How does a binder grip a surface where acidic side chains sit among greasy ones? Carboxylates are costly to pull out of water unless they find polar partners, while phenylalanines and leucines favor nonpolar cover. This site on a bacterial G:T/U mismatch-specific DNA glycosylase presents both to our binder, a nanobody. All structures and outcomes here are computed, with binding scored by prediction rather than measured at the bench.

The target: MIEGFNPIIDKNCEILILGTMPGEVSLKKQEYYASERNQFWKVIFSIFGEEMDDDNYESKKAFLLNNKIAIWDVLKSCDRENSSDSNIKNPVANDFKSLYINYPNLKSIYFNGKKAEVFYKRLVVKNVNKDDLSLFNLPSTSPANAVKLEDKENEWRRILLPLKG

The starting nanobody: QVQLVESGGGSVQPGESLRLSCQASGRAVSALMVAWYRQAPGKQRELVARISRRGVAMYGDSAWGRFTISRDNTRNTVYLQMTSLNVEDTAVYYCNGLDFRAPRDGKLASYWGRGTQVTVSS

Structure prediction before any mutation:
Amino acid sequence: MIEGFNPIIDKNCEILILGTMPGEVSLKKQEYYASERNQFWKVIFSIFGEEMDDDNYESKKAFLLNNKIAIWDVLKSCDRENSSDSNIKNPVANDFKSLYINYPNLKSIYFNGKKAEVFYKRLVVKNVNKDDLSLFNLPSTSPANAVKLEDKENEWRRILLPLKG
Amino acid sequence: QVQLVESGGGSVQPGESLRLSCQASGRAVSALMVAWYRQAPGKQRELVARISRRGVAMYGDSAWGRFTISRDNTRNTVYLQMTSLNVEDTAVYYCNGLDFRAPRDGKLASYWGRGTQVTVSS
């Protein structure tokens, strides 16, 4: 059995990005998207016209929160062999009801990949009374996703509207 | 000590233009992601425009198509060119700089100017 992380979030956050469950490298380091092969941080900075100056995890978290972006995962715990989302057994969702009560400024959820969206709709939707959230899916930043980086960046950019550039 | 000082505010009639300046001292403006915010009386502060360290500009809905943010690193200054002003643009305009140097207590260093008043009235 593996357990996921607490969310990176504050009261000002308007956007919630959800993965499924931390990968093996992330669990070892206790950092979201810690694998060098995961493109999440590169994509996040790129859509703001920025590059990461260093690999300091605290700076990455601070950047998200400064831009009203929260991150979490759908699953609180599961049984999994390897880091593959296809091997997930006994999934238990995080407490999204409490999250939405404590963070009422959230307006939208962006799923980092289809698996996160499937688990959310299966495990969370019928227990959560938050009909005013908009749900969107983004191309996964996992290295297993062969979509070109530029195309991922374009999709991720649109979802951070209303800013126009 | 880092300071941001706004200037260029004033009173204008609808349809006129203003250029706001945000001059940095104690830090090169090239090291900052810079944003203009505004706050009208009784309203919350809103993002007007933001320019990355590499010069990529982004705009809020209220500014899109009318305002232009730009940076001049040689003058250590960021500008907000405002055109086609209307009464809803009346606000105090604030410059904000976000510093990517090492965070403290989970926050990036963030610098705020004291603001400059823009008033649009007929």

Residues are numbered sequentially along each chain, not by an antibody scheme. Each variant is built on the best design so far and compared with it.

What happens on changing phenylalanine 100 to asparagine, in the binder's CDR3 loop? The variant scores far below the start. The ring rests against the target's Phe45, Glu50 and Phe63, whereas asparagine only grazes the surface. A small polar amide probably cannot replace that aromatic cover, and Phe100 stays.

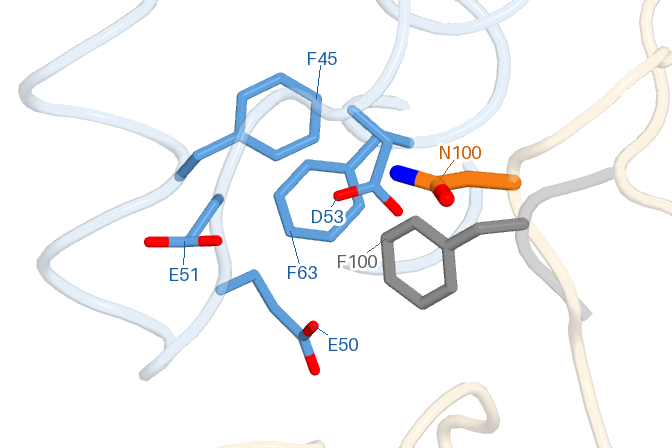
Phenylalanine 100 (gray) to asparagine (orange), with target residues including Phe45, Glu50 and Phe63 in blue. The close-ups each come from a single predicted structure, whose polar contacts are dashed; a bond that most other predictions lack is treated as absent in the text.

What about two CDR3 replacements together, proline 103 to isoleucine and leucine 108 to isoleucine? The pair is predicted to weaken binding greatly. Position 103 keeps the target's Ser59 but loses Glu58, while position 108 keeps Ala62 but loses Ser59 and Phe63. The binder's Phe100 also parts from target Phe45. Thinner packing is a likely cause, though neither replacement can be blamed alone.

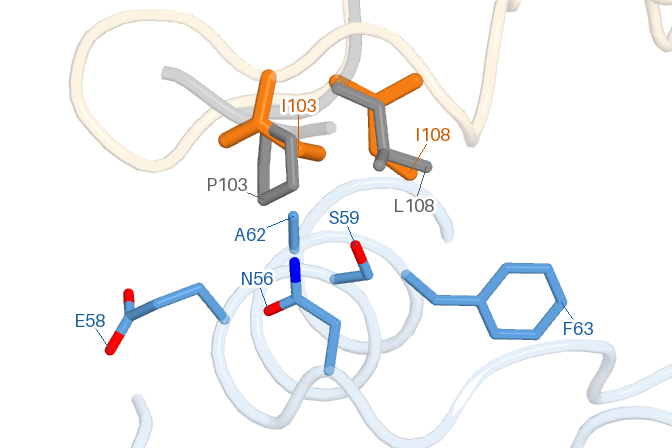
Proline 103 and leucine 108, each to isoleucine, near target Glu58, Ser59, Ala62 and Phe63.

How does tyrosine 59 to tryptophan fare in CDR2? It is inferior by the score. Both residues make a backbone-to-backbone hydrogen bond with target Lys164. Tryptophan adds contact with target Gly165, but the binder's Trp64 loses it, and binder Arg53 loses its salt bridge to target Asp53. Those losses may outweigh the gains.

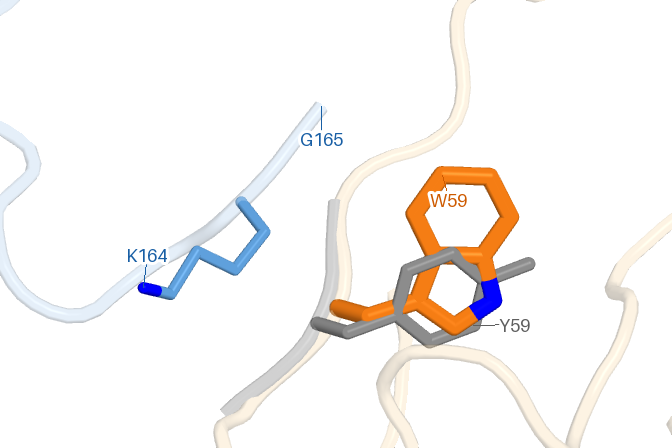
Tyrosine 59 to tryptophan, beside target Lys164 and Gly165.

What if CDR2 takes both arginine 53 to tryptophan and valine 56 to aspartate? The result is a far poorer predicted binder. Originally, Arg53 forms salt bridges with the target's Glu50 and Asp53, and Val56 lies against its Gly49. The variant cannot be placed reliably, so its contacts are unknown. Removing a positive charge and adding a negative one plausibly suits this acidic loop badly.

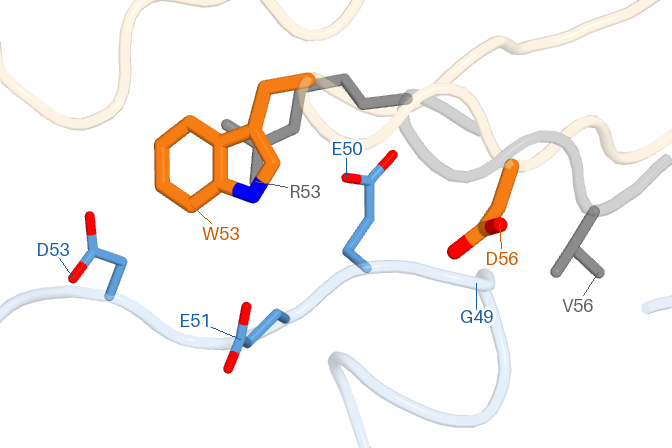
Arginine 53 to tryptophan and valine 56 to aspartate, with target Gly49, Glu50, Glu51 and Asp53.

Back in CDR3, what does leucine 98 to aspartate do? It scores far below the starting design. Leucine leans on target Asn66, and aspartate hydrogen bonds to it instead. That bond probably fails to repay the cost of drawing a carboxylate out of water near an acidic surface. The bridge from binder Arg53 to target Asp53 also disappears.

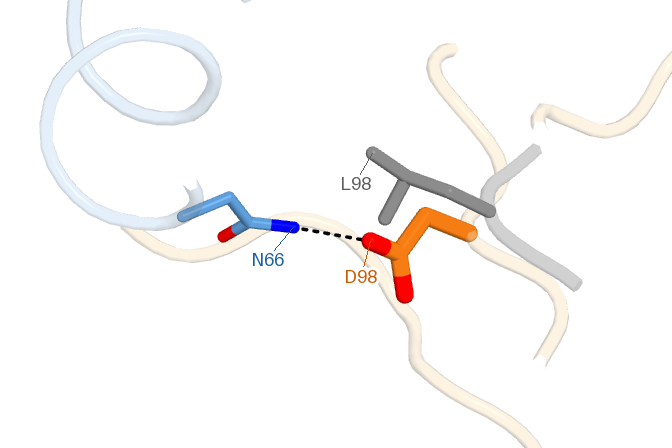
Leucine 98 to aspartate, next to target Asn66.

How do valine 56 to leucine in CDR2 and proline 103 to isoleucine in CDR3 work together? They are predicted to strengthen binding, and both carry forward. Leu56 reaches target Phe48 as well as Gly49, while Ile103 keeps proline's partners, Glu58 and Ser59. Among other gains, binder Lys107 forms a salt bridge with target Asp10. Extra nonpolar reach may help, but the credit belongs to the pair.

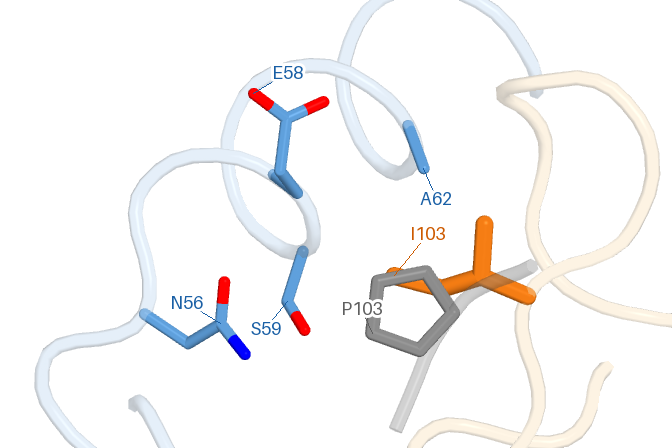
Proline 103 to isoleucine, among target Asn56, Glu58, Ser59 and Ala62.

From there, what comes of isoleucine 103 to valine? The variant is inferior by the score to the best design so far. Isoleucine sits against Glu58 and Ser59 on a target helix, while valine, one carbon smaller, only brushes Ser59. The extra length appears useful, and Ile103 remains.

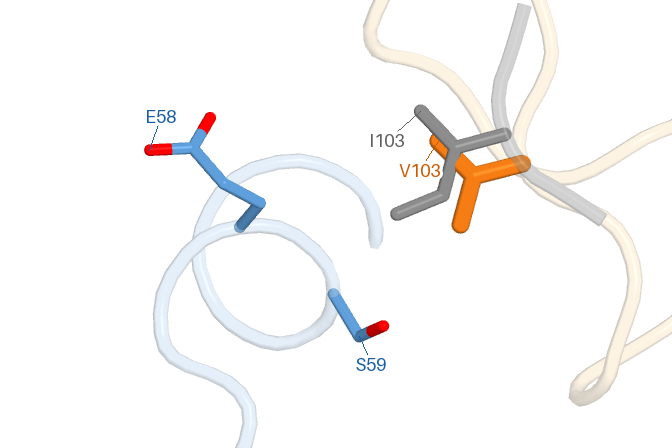
Isoleucine 103 to valine, facing target Glu58 and Ser59.

What is the effect of arginine 54 to leucine in CDR2? It is predicted to weaken binding. Arginine both touches target Glu51 and pairs with its charge. Leucine spreads over Gly49, Glu50 and Glu51 but cannot form a salt bridge, suggesting that charge matters more here than broader contact.

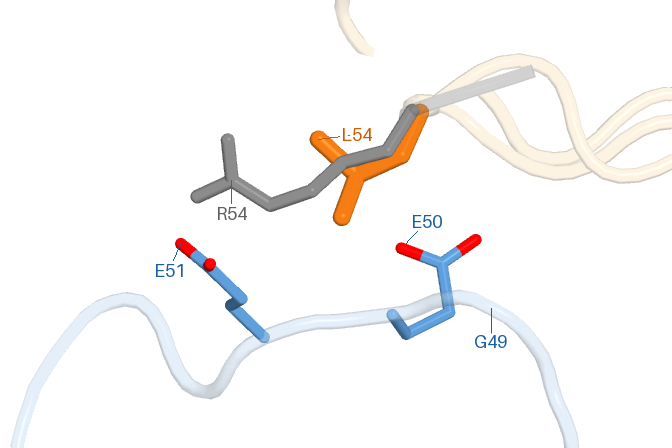
Arginine 54 to leucine, alongside target Gly49, Glu50 and Glu51.

And arginine 50 to lysine, in the same loop? This is a much poorer predicted binder. Arginine lies against target Phe48, whereas lysine meets Leu163, and the binder's Met58 loses touch with target Leu160 and Lys164. Since the charge is unchanged, the difference probably lies in shape: arginine's flat guanidinium group is well suited to an aromatic neighbor.

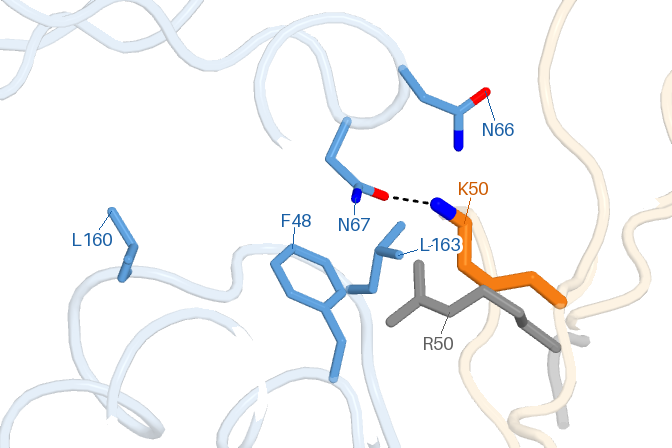
Arginine 50 to lysine, with target Phe48, Asn66, Asn67, Leu160 and Leu163.

What does lysine 107 to tyrosine do in CDR3? It is superior by the score and becomes the best design so far. Lysine makes a salt bridge with target Asp10 and touches Leu65. Tyrosine hydrogen bonds to Asp10 and lies across Asp10, Leu65 and Asn66. A broad ring with a polar tip seems worth more here than the charge, even though binder Leu56 slips off target Phe48.

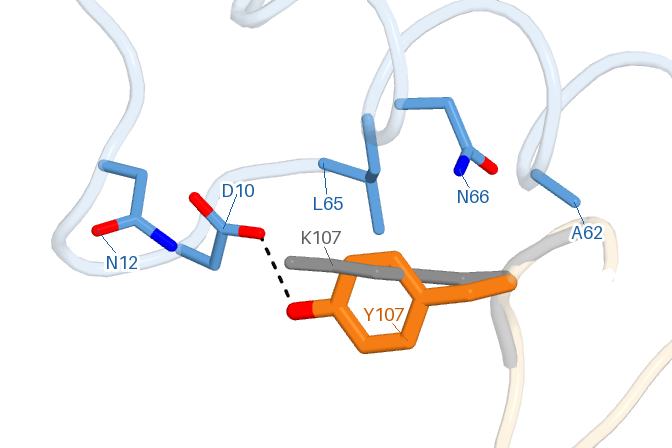
Lysine 107 to tyrosine, near target Asp10, Leu65 and Asn66.

With Tyr107 in place, how does arginine 53 to leucine fare in CDR2? It scores far below the best design so far. Leucine retains the packing and backbone hydrogen bond with target Glu50. Gone are the salt bridges to Glu50 and Asp53 and a hydrogen bond to Glu51's backbone, which points to arginine's charged tip as the important part.

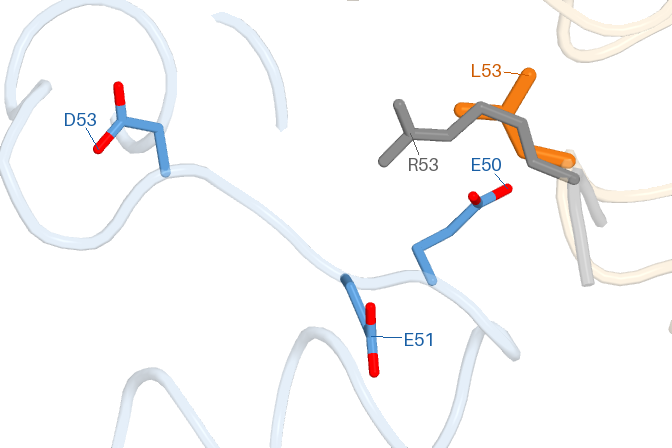
Arginine 53 to leucine, beside target Glu50, Glu51 and Asp53.

What about arginine 53 to histidine? It too is predicted to weaken binding sharply. Histidine adds a side-chain hydrogen bond to target Glu50, but it is shorter and mostly neutral. That bond apparently cannot replace the salt bridges and the link to Glu51.

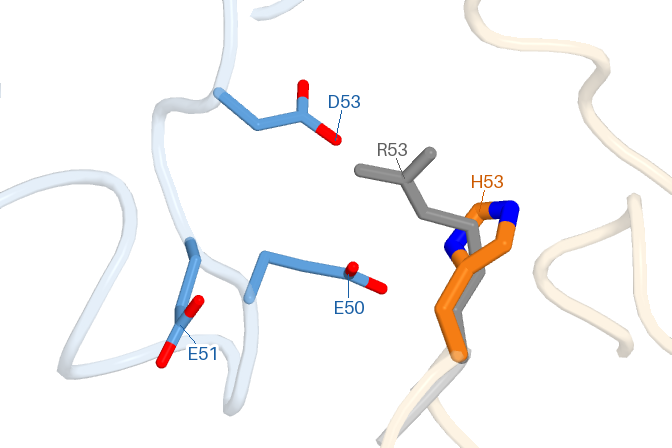
Arginine 53 to histidine, with target Glu50, Glu51 and Asp53.

How does CDR3 respond to changing tyrosine 107 to histidine? The variant is a poorer predicted binder. Histidine still hydrogen bonds to target Asp10 and touches Leu65 and Asn66, but no longer nestles against Asp10. The smaller ring probably fills the space less fully.

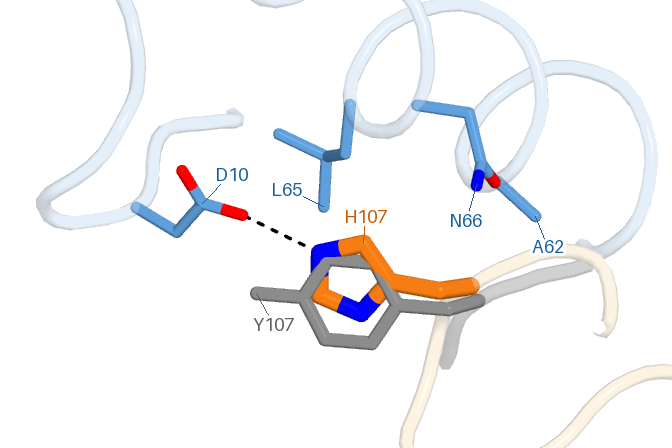
Tyrosine 107 to histidine, among target Asp10, Ala62, Leu65 and Asn66.

What follows from leucine 56 to tyrosine in CDR2 plus leucine 108 to phenylalanine in CDR3? The score is essentially level, so both leucines stay. Tyr56 adds target Phe48 to its contacts, and Phe108 adds Ser59. However, binder Phe100 loses target Phe45, and binder Ile103 loses target Glu58. The gains and losses may simply cancel.

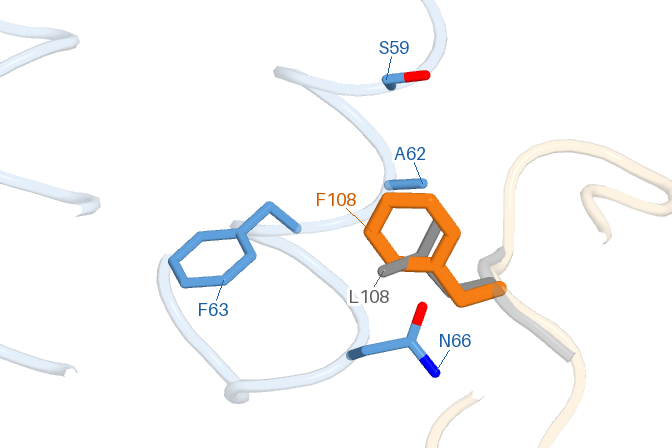
Leucine 108 to phenylalanine, near target Ser59, Ala62, Phe63 and Asn66.

Where does tyrosine 107 to valine land? It is far inferior by the score. Valine gives up the target's Asp10, Leu65 and Asn66 and merely skims Ala62. Next door, binder Leu108 loses its packing and backbone hydrogen bond with Asn66. The drop exceeds that for histidine, consistent with a need for both reach and a polar tip.

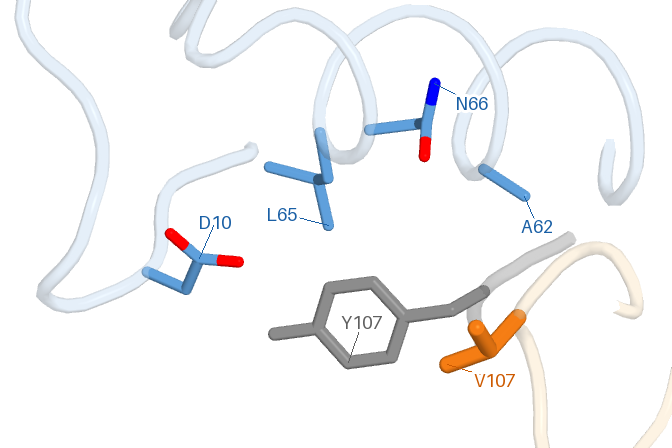
Tyrosine 107 to valine, with target Asp10, Ala62, Leu65 and Asn66.

What do arginine 53 to threonine and alanine 57 to threonine do together in CDR2? They give a far poorer predicted binder. Thr53 hydrogen bonds to target Glu50 but lacks arginine's salt bridges, while position 57 hardly meets target Lys164 and Gly165 in either form. The earlier single replacements make the loss of Arg53 the likelier cause, though Thr57 is never tested alone.

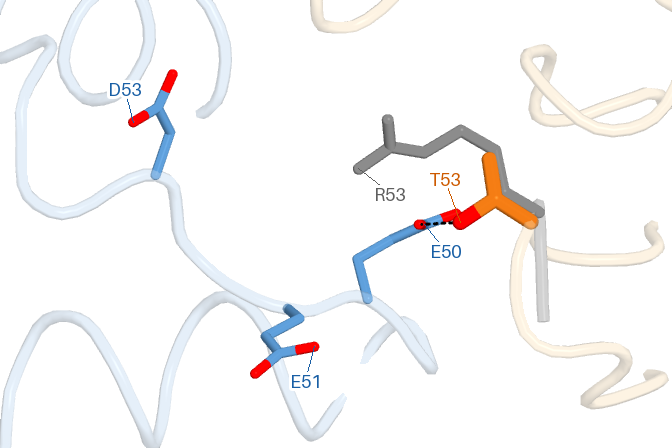
Arginine 53 to threonine, facing target Glu50, Glu51 and Asp53.

The best design overall carries valine 56 to leucine, proline 103 to isoleucine and lysine 107 to tyrosine. It scores far above the start, and its interface is predicted with confidence.

Its sequence: QVQLVESGGGSVQPGESLRLSCQASGRAVSALMVAWYRQAPGKQRELVARISRRGLAMYGDSAWGRFTISRDNTRNTVYLQMTSLNVEDTAVYYCNGLDFRAIRDGYLASYWGRGTQVTVSS

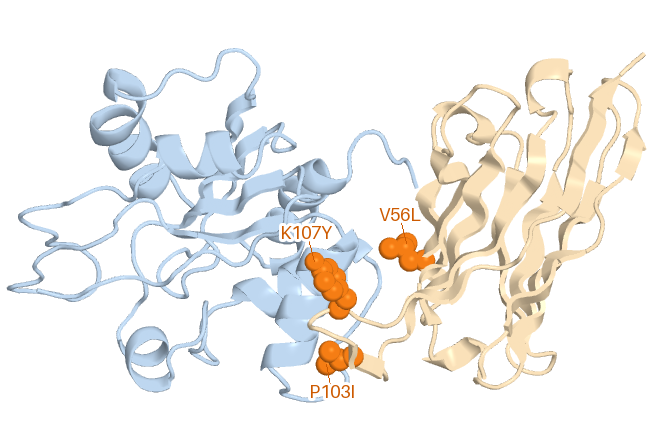
The final complex, with the target pale blue, the binder pale orange and the replaced side chains as orange spheres.

So what does this target want? At its acidic loop, the predictions favor arginine at binder positions 53 and 54, pairing with target Glu50, Glu51 and Asp53. They also favor arginine over lysine at position 50, against target Phe48.

In CDR3, they favor an aromatic ring at 100 against target Phe45 and Phe63, leucine over aspartate at 98, isoleucine over valine at 103, and a large, hydrogen-bonding ring at 107 that spans target Asp10, Leu65 and Asn66. Leucines serve at binder positions 56 and 108, where a pair of aromatics brings no predicted gain.

The things to avoid, by these predictions, are stripping positive charge from CDR2, adding carboxylates near this acidic surface, enlarging the binder's Tyr59 to tryptophan, and shortening the CDR3 side chains that reach the target's helices.